# Nanobody mutations against a Chloroflexota thioesterase

The target was a thioesterase from Chloroflexota.

Target sequence: MREFRYQHEIEVRYGDLDPQGHVNNAKFFTYVEQARISYVIDLGLWEGKSFFDIGFILAEARLTFDSPIHFGQKPQVNVRVSRMGNKSLTMEYLLLDAESGEKFASGESVLVTYDYRSQTAIPIPESWRKVIEEFEGITEEK

Starting nanobody (numbered sequentially, not by an antibody scheme): QVQLVESGGGLVQPGRSLRLSCAASGYTISSKGMAWYRQAPGKQRELVASINSGGGTYYADSVKGRFTISRDNGKNTVYLQMNSLKPEDTAVYYCNVYSNNYWGQGTQVTVSS

Backbone model:
């Protein structure tokens, strides 16, 4: 299995905490979402200028929580694309403490390429597929 | 039109250092990830190092601790500092945006005695 090649650092906000002083588990999904958007923007798949562009719709998301995140820690979301289908792809996530390497959580999501103008799922654009494949080192069948 | 120009390659002895530069024109690198790849004769092109728009970096295991990627957005340039060079680092080095749409001719790095 290939190592993660993309990482996004998260600033834990005081408002992210639950009453026991740990980051609320629902916020882990927000952190993952931010990292996914950062990944997509960095790879040039979306420039952030229009919500009517071709994009991704989240079809499934799953996280396993291994340890709590405390205020003052520096979570790092590692992101990779592990599988590409015709109209969908799977991203995998690993949330680590940037300083200690402590594992906070892991999981995956399934994303569907979507044309917001036509409101329909579409095949992954060939240019997007090539960019992701080169970055991730994937040599899979079309 | 977009151009990426690699420079700084050469012939060096093992253990020496080189600094590669990648100057971009017709394209602003501050909003995108940038990467260095290399291709040795008879091998597939491989990712060596990358830097995302937020400053996060990745290094292949074969170069970790020896190579450093950096970016000067004001000069629209990405650098690869290569220390403790080994013969297996011999390759043509290419810089690229993550998008893979723009490949230059690369710069040759040869490490031999």
């Amino acid at each position: 299995m290939r190592e993660f090649r993309y990482q996004h650092e998260i600033e834990v906000r005081y408002g992210d905490l639950d009453p026991q002083g740990h980051v609320n588990n629902a916020k882990f999904f927000t952190y993952v979402e931010q990292a996914r958007i950062s990944y997509v923007i960095d790879l040039g798949l979306w420039e952030g200028k229009s919500f009517f562009d071709i994009g991704f719709i989240l079809a499934e998301a799953r996280l396993t929580f291994d340890s709590p995140i405390h205020f003052g820690q520096k979570p790092q979301v590692n992101v990779r694309v592990s599988r590409m289908g015709n109209k969908s792809l799977t991203m995998e996530y690993l949330l680590l403490d940037a300083e200690s390497g402590e594992k906070f959580a892991s999981g995956e999501s399934v994303l569907v390429t979507y044309d917001y103008r036509s409101q329909t799922a579409i095949p992954i654009p060939e240019s997007w597929r090539k960019v992701i494949e080169e970055f991730e080192g994937i040599t899979e069948e079309k | 039109q977009v151009q990426l120009v690699e420079s700084g390659g050469g012939l060096v002895q093992p253990g020496r250092s080189l600094r590669l530069s990648c100057a971009a024109s017709g394209y602003t690198i501050s909003s995108k990830g940038m990467a260095w790849y290399r291709q040795a004769p008879g091998k597939q092109r491989e990712l060596v190092a990358s830097i995302n728009s937020g400053g996060g970096t990745y290094y292949a295991d074969s170069v970790k601790g020896r190579f450093t990627i950096s970016r000067d957005n004001g000069k629209n340039t990405v650098y690869l500092q290569m220390n403790s060079l080994k013969p297996e680092d011999t390759a043509v080095y290419y810089c690229n945006v993550y998008s893979n749409n723009y490949w230059g001719q690369g710069t040759q790095v040869t490490v031999s005695s």

All structures and binding outcomes described here were computed, not measured.

## Ser99→His

Once Ser99→His was made in CDR3, the predicted interaction was weaker than that of the starting baseline. Serine had only grazed the target's Leu43 and Val131, whereas histidine rested against Leu43 and Gly44. The added contact did not help, perhaps because the site suited a bulky polar ring poorly.

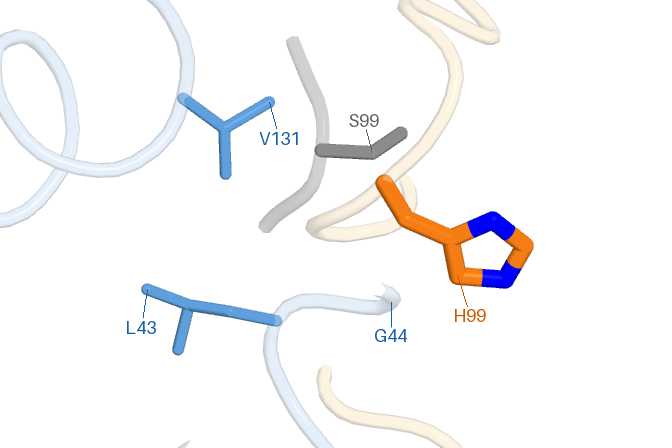
Ser99→His beside target Leu43, Gly44 and Val131, with the old side chain in gray, the new one in orange and target residues in blue. Only one of the repeated predictions is pictured each time, with dashes for its possible hydrogen bonds; only those that persist from model to model count as bonds in the text.

## Ser99→Ala

Ser99→Ala was predicted to bind more tightly and became the baseline. Alanine made only light contact with the target's Asp42, Leu43 and Gly44, so the contacts alone did not explain the gain. Together with the histidine result, it suggested a preference for a small, nonpolar side chain beside Leu43.

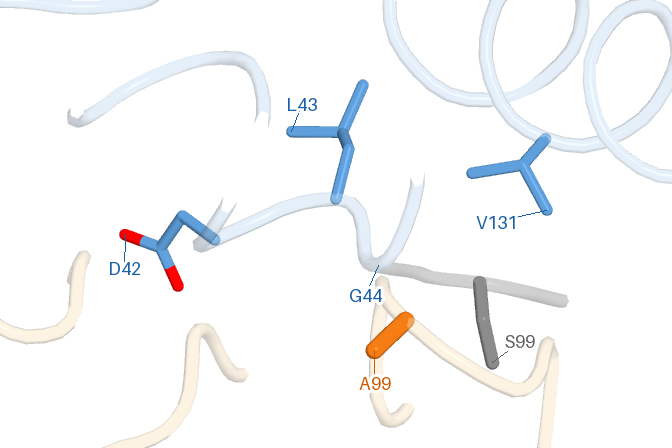
Ser99→Ala with target Asp42, Leu43, Gly44 and Val131.

## Tyr98→Asp

The Tyr98→Asp mutant bound far worse in the prediction. This CDR3 tyrosine had lain against the target's Asp42, Leu43 and Phe135, while aspartate merely brushed the stretch from Ile41 to Gly44. Binder Gly33 and Tyr37 also lost hydrogen bonds to target Asp42 and Glu134, and new contacts from binder Leu47, Tyr58 and Ala99 did not compensate. A carboxylate was probably ill suited to a greasy patch bordered by an acid.

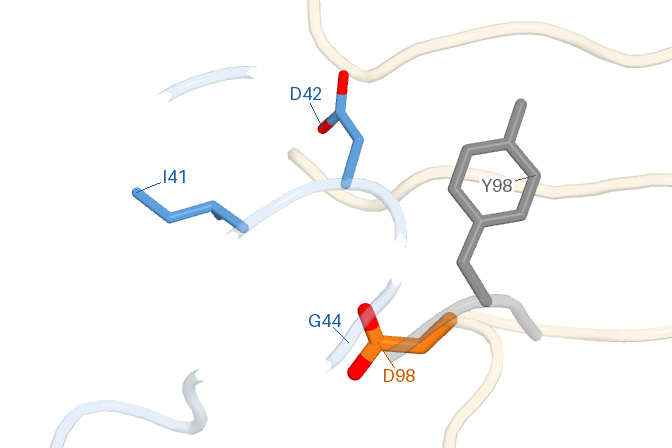
Tyr98→Asp with target Ile41, Asp42 and Gly44, the old binder laid onto the new pose.

## Ser53→Arg

The computed outcome of Ser53→Arg, in CDR2, was no real change in binding, and serine stayed. Serine had hydrogen-bonded to the target's Asp42 through both backbone and side chain. Arginine kept the backbone bond and lay along target Ser38, Ile41 and Asp42, which may have offset the lost hydroxyl bond.

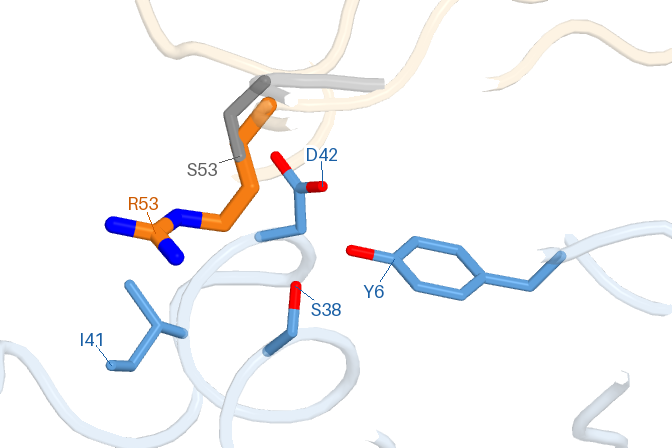
Ser53→Arg with target Tyr6, Ser38, Ile41 and Asp42.

## Tyr59→Phe

Applied to the baseline, Tyr59→Phe was predicted to be binding-neutral and was not kept. The CDR2 tyrosine had scarcely reached the target's Glu3, and phenylalanine made no consistent contact. The hydroxyl apparently contributed little at this edge of the interface.

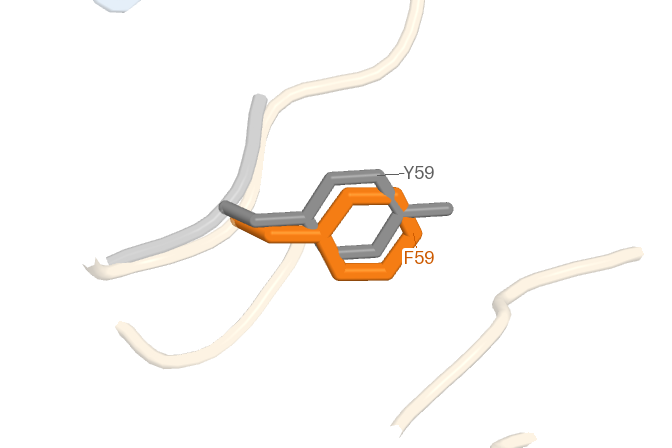
Tyr59→Phe, with no target residue near enough to be drawn.

## Ser53→Asp

With Ser53→Asp in place, the modelled interaction was weakened. Aspartate still touched the target's Asp42 but retained none of serine's hydrogen bonding to it. Replacing a hydrogen-bond donor with a negative charge beside another negative charge was the likely cost.

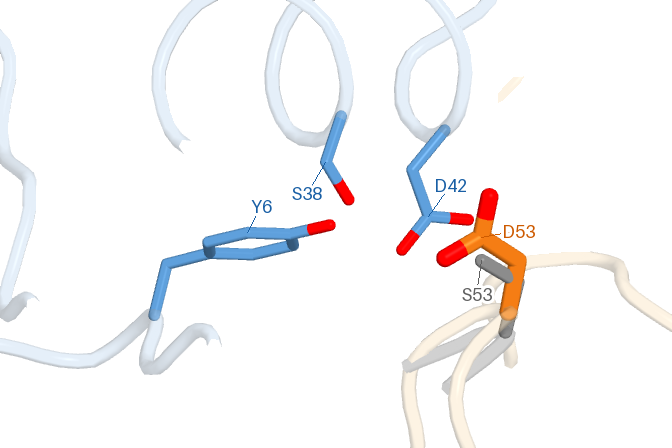
Ser53→Asp with target Tyr6, Ser38 and Asp42.

## Gly33→Leu

Gly33→Leu, in CDR1, was predicted to bind more tightly and joined Ala99 in the baseline. Glycine had offered a backbone hydrogen bond to the target's Asp42, whereas leucine nestled against Asp42, Leu43 and Phe135. Binder Ala99 gained a backbone-to-backbone bond with Asp42, and binder Tyr98 lost its packing against that residue. Leucine plausibly covered hydrophobic surface that glycine could not reach.

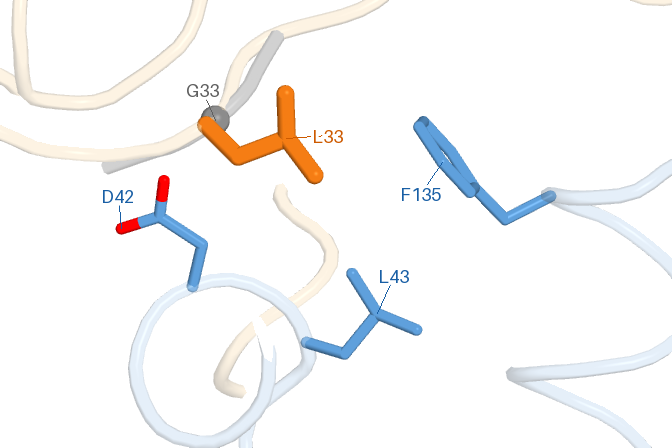
Gly33→Leu with target Asp42, Leu43 and Phe135.

## Ser53→Gly

The Ser53→Gly mutant was predicted to bind worse than the new baseline. Serine's hydrogen bonds to the target's Asp42 gave way to a glancing contact. Glycine had no side chain to make up for them, and its flexibility may also have loosened the loop.

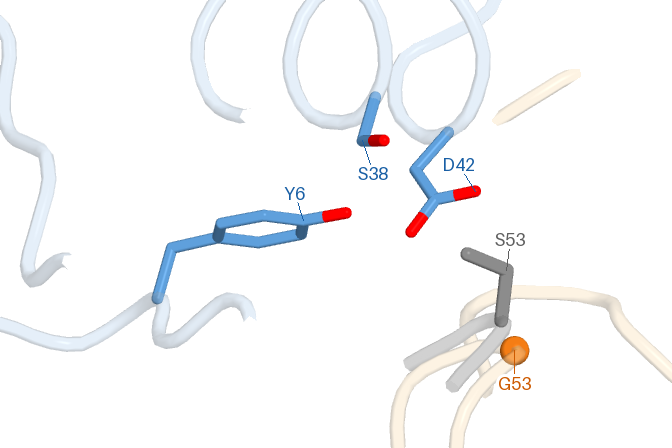
Ser53→Gly with target Tyr6, Ser38 and Asp42.

## Ser53→Tyr

The predicted result of Ser53→Tyr was a large loss of binding. Tyrosine kept the backbone bond to the target's Asp42 but not the side-chain bond. Binder Ala99 also lost its bond to Asp42, although binder Tyr58 gained one to target Glu3. Since arginine had been tolerated, size alone was an unlikely cause, and the rigid ring may have been harder to accommodate than a flexible, positive chain.

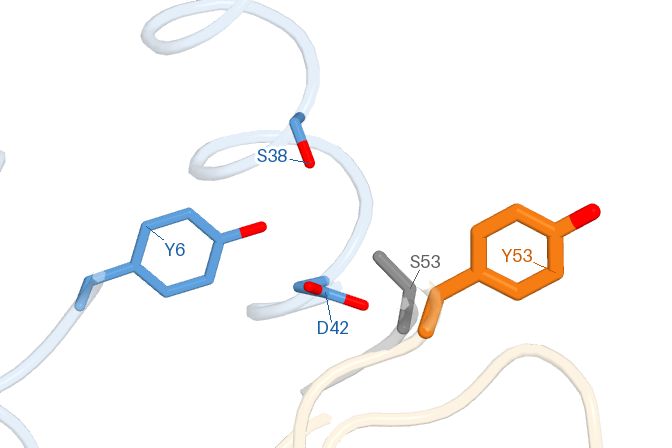
Ser53→Tyr with target Tyr6, Ser38 and Asp42.

## Gly56→Asp

Introduced into CDR2, Gly56→Asp strongly disfavored binding in the model. Glycine had just skimmed the target's Gln7, while aspartate pressed against it and brought a negative charge near target Glu9. Binder Ser53 and Ala99 both lost their backbone bonds to target Asp42. Repulsion, or the loss of glycine's backbone freedom, may have shifted the binder enough to disturb that anchor.

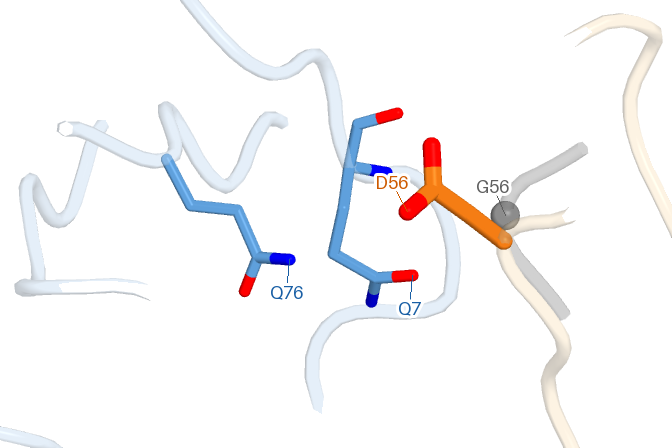
Gly56→Asp with target Gln7 and Gln76.

## Tyr58→Glu

Once Tyr58→Glu was made, the predicted interaction was severely undermined. This CDR2 tyrosine had rested on the target's Glu3 and Arg5. The mutant could not be placed reliably on the target, so its contacts were unknown. Losing the ring and adding an acid near Glu3 were both plausible causes.

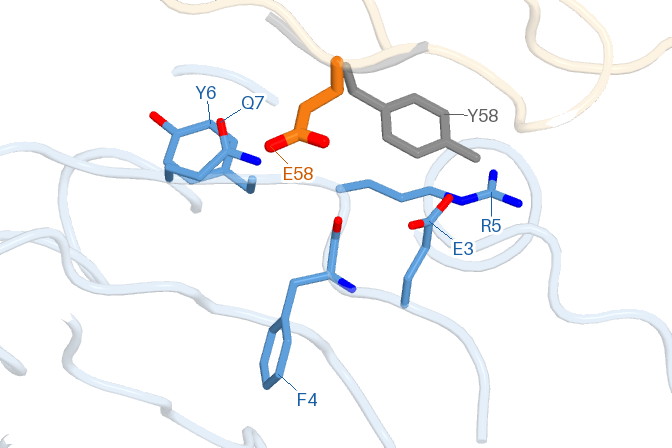
Tyr58→Glu, laid onto the earlier design's pose, with target Glu3, Phe4, Arg5, Tyr6 and Gln7.

## Tyr58→Asn

Tyr58→Asn was flagged in the prediction as probably much looser than the baseline. Asparagine still met the target's Arg5 but no longer packed against Glu3, and the binder's framework Trp103 lost its packing against target Glu134. Because a neutral replacement also fared badly, the broad aromatic face of tyrosine seemed to matter beyond any effect of charge.

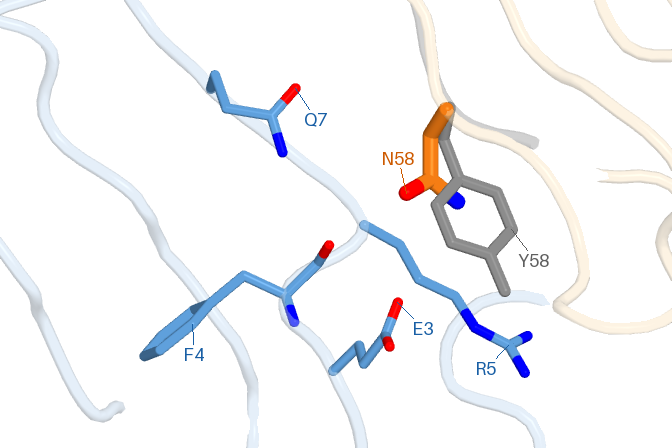
Tyr58→Asn with target Glu3, Phe4, Arg5 and Gln7.

## Tyr98→Val

The Tyr98→Val mutant was predicted to bind far better and became the baseline, carrying Leu33 and Ala99 with it. Valine contacted the target's Leu43 and Phe135, just as tyrosine had. Binder Ala99 now settled against Leu43 and binder Tyr58 hydrogen-bonded to target Glu3, while binder Lys64 lost its salt bridge to Glu3. These modest shifts did not fully explain so large a gain. A compact hydrophobic side chain may have shared the patch with Leu33 more easily, while avoiding the charge that aspartate had brought.

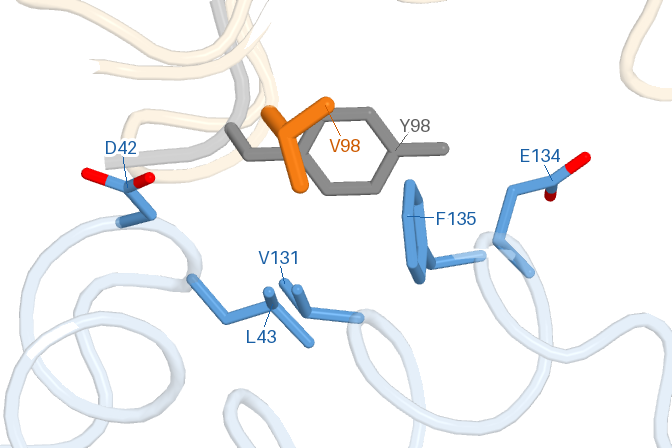
Tyr98→Val with target Asp42, Leu43, Val131, Glu134 and Phe135.

## Ser50→Glu

The modelled outcome of Ser50→Glu, in CDR2, was a large loss of binding. Serine had lightly touched the target's Arg5 and Phe135. Glutamate formed a salt bridge with Arg5, and binder Leu33, Ser53 and Gly54 gained hydrogen bonds to target Asp42, Tyr6 and Glu9, respectively. However, Leu33 came away from target Leu43 and Phe135, and binder Tyr37 lost its bond to the backbone of target Glu134. The new polar contacts apparently could not repay those losses.

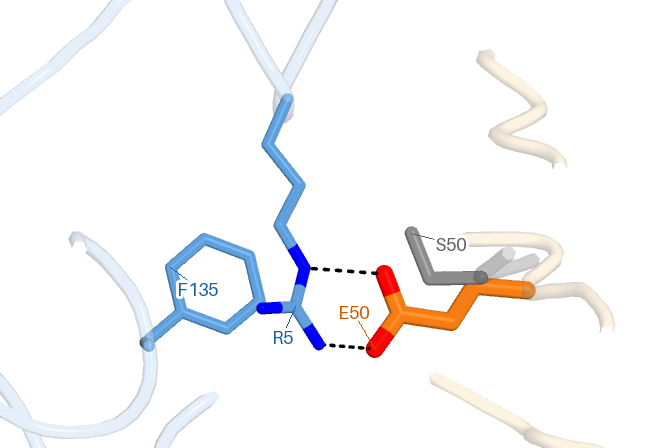
Ser50→Glu with target Arg5 and Phe135.

## Ser50→Asp

Applied to the baseline, Ser50→Asp was predicted to disfavor binding, though less severely than glutamate. Where serine had made slight contact, aspartate lay against the target's Arg5 and formed a salt bridge with it. Binder Leu33 again lost target Leu43, and binder Tyr37 lost both its packing and its hydrogen bond to target Glu134. Both acids seemed to engage Arg5 at the expense of the neighboring interface.

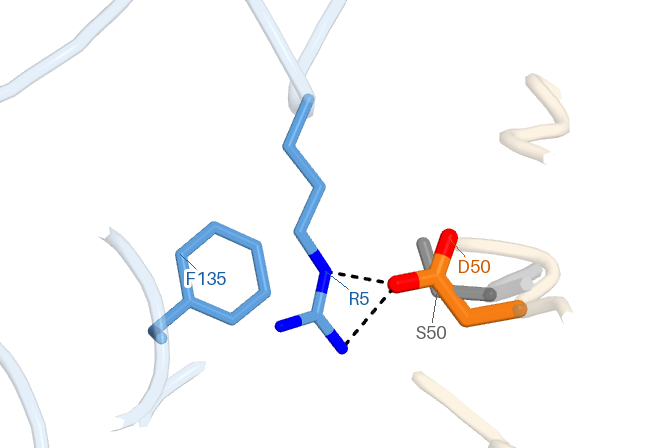
Ser50→Asp with target Arg5 and Phe135.

## The resulting design

The best design carried Gly33→Leu + Tyr98→Val + Ser99→Ala. It was predicted to bind far better than the starting nanobody, with a confidently modelled interface.

Final sequence: QVQLVESGGGLVQPGRSLRLSCAASGYTISSKLMAWYRQAPGKQRELVASINSGGGTYYADSVKGRFTISRDNGKNTVYLQMNSLKPEDTAVYYCNVVANNYWGQGTQVTVSS

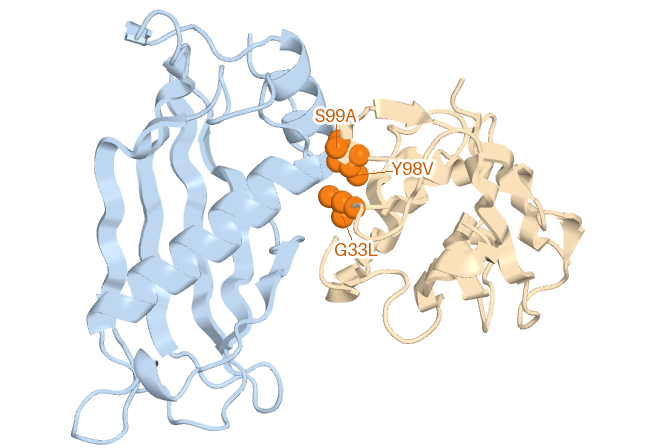
The whole final complex, with the target in pale blue, the binder in pale orange and the side chains that differ from the start as orange spheres.

## What the target wanted from a binder

The predictions favored nonpolar side chains over the target's helical Leu43 and Phe135: leucine at binder position 33, compact valine at 98 and small alanine at 99. Beside that patch, they favored a partner for target Asp42 at position 53, where serine supplied hydrogen bonds and arginine was tolerated. They also favored tyrosine at 58, lying across target Glu3 and Arg5.

Other contacts were never tested by mutation. The binder's framework residues Tyr37, Arg45 and Trp103 held target Glu134, and Leu47 lay against target Arg5 and Phe135. Binder Asn52 and Thr57 hydrogen-bonded to the target strand at Gln7. Binder Asp61 remained near the like-charged target Glu3, at unknown cost.

The predictions disfavored an acid everywhere one was tried, at binder positions 50, 53, 56, 58 and 98, even when it formed a salt bridge. They also weighed against histidine at 99, glycine or tyrosine at 53, and asparagine at 58. Overall, they favored well-fitted hydrophobic packing and an undisturbed hold on Asp42 over simply adding contacts.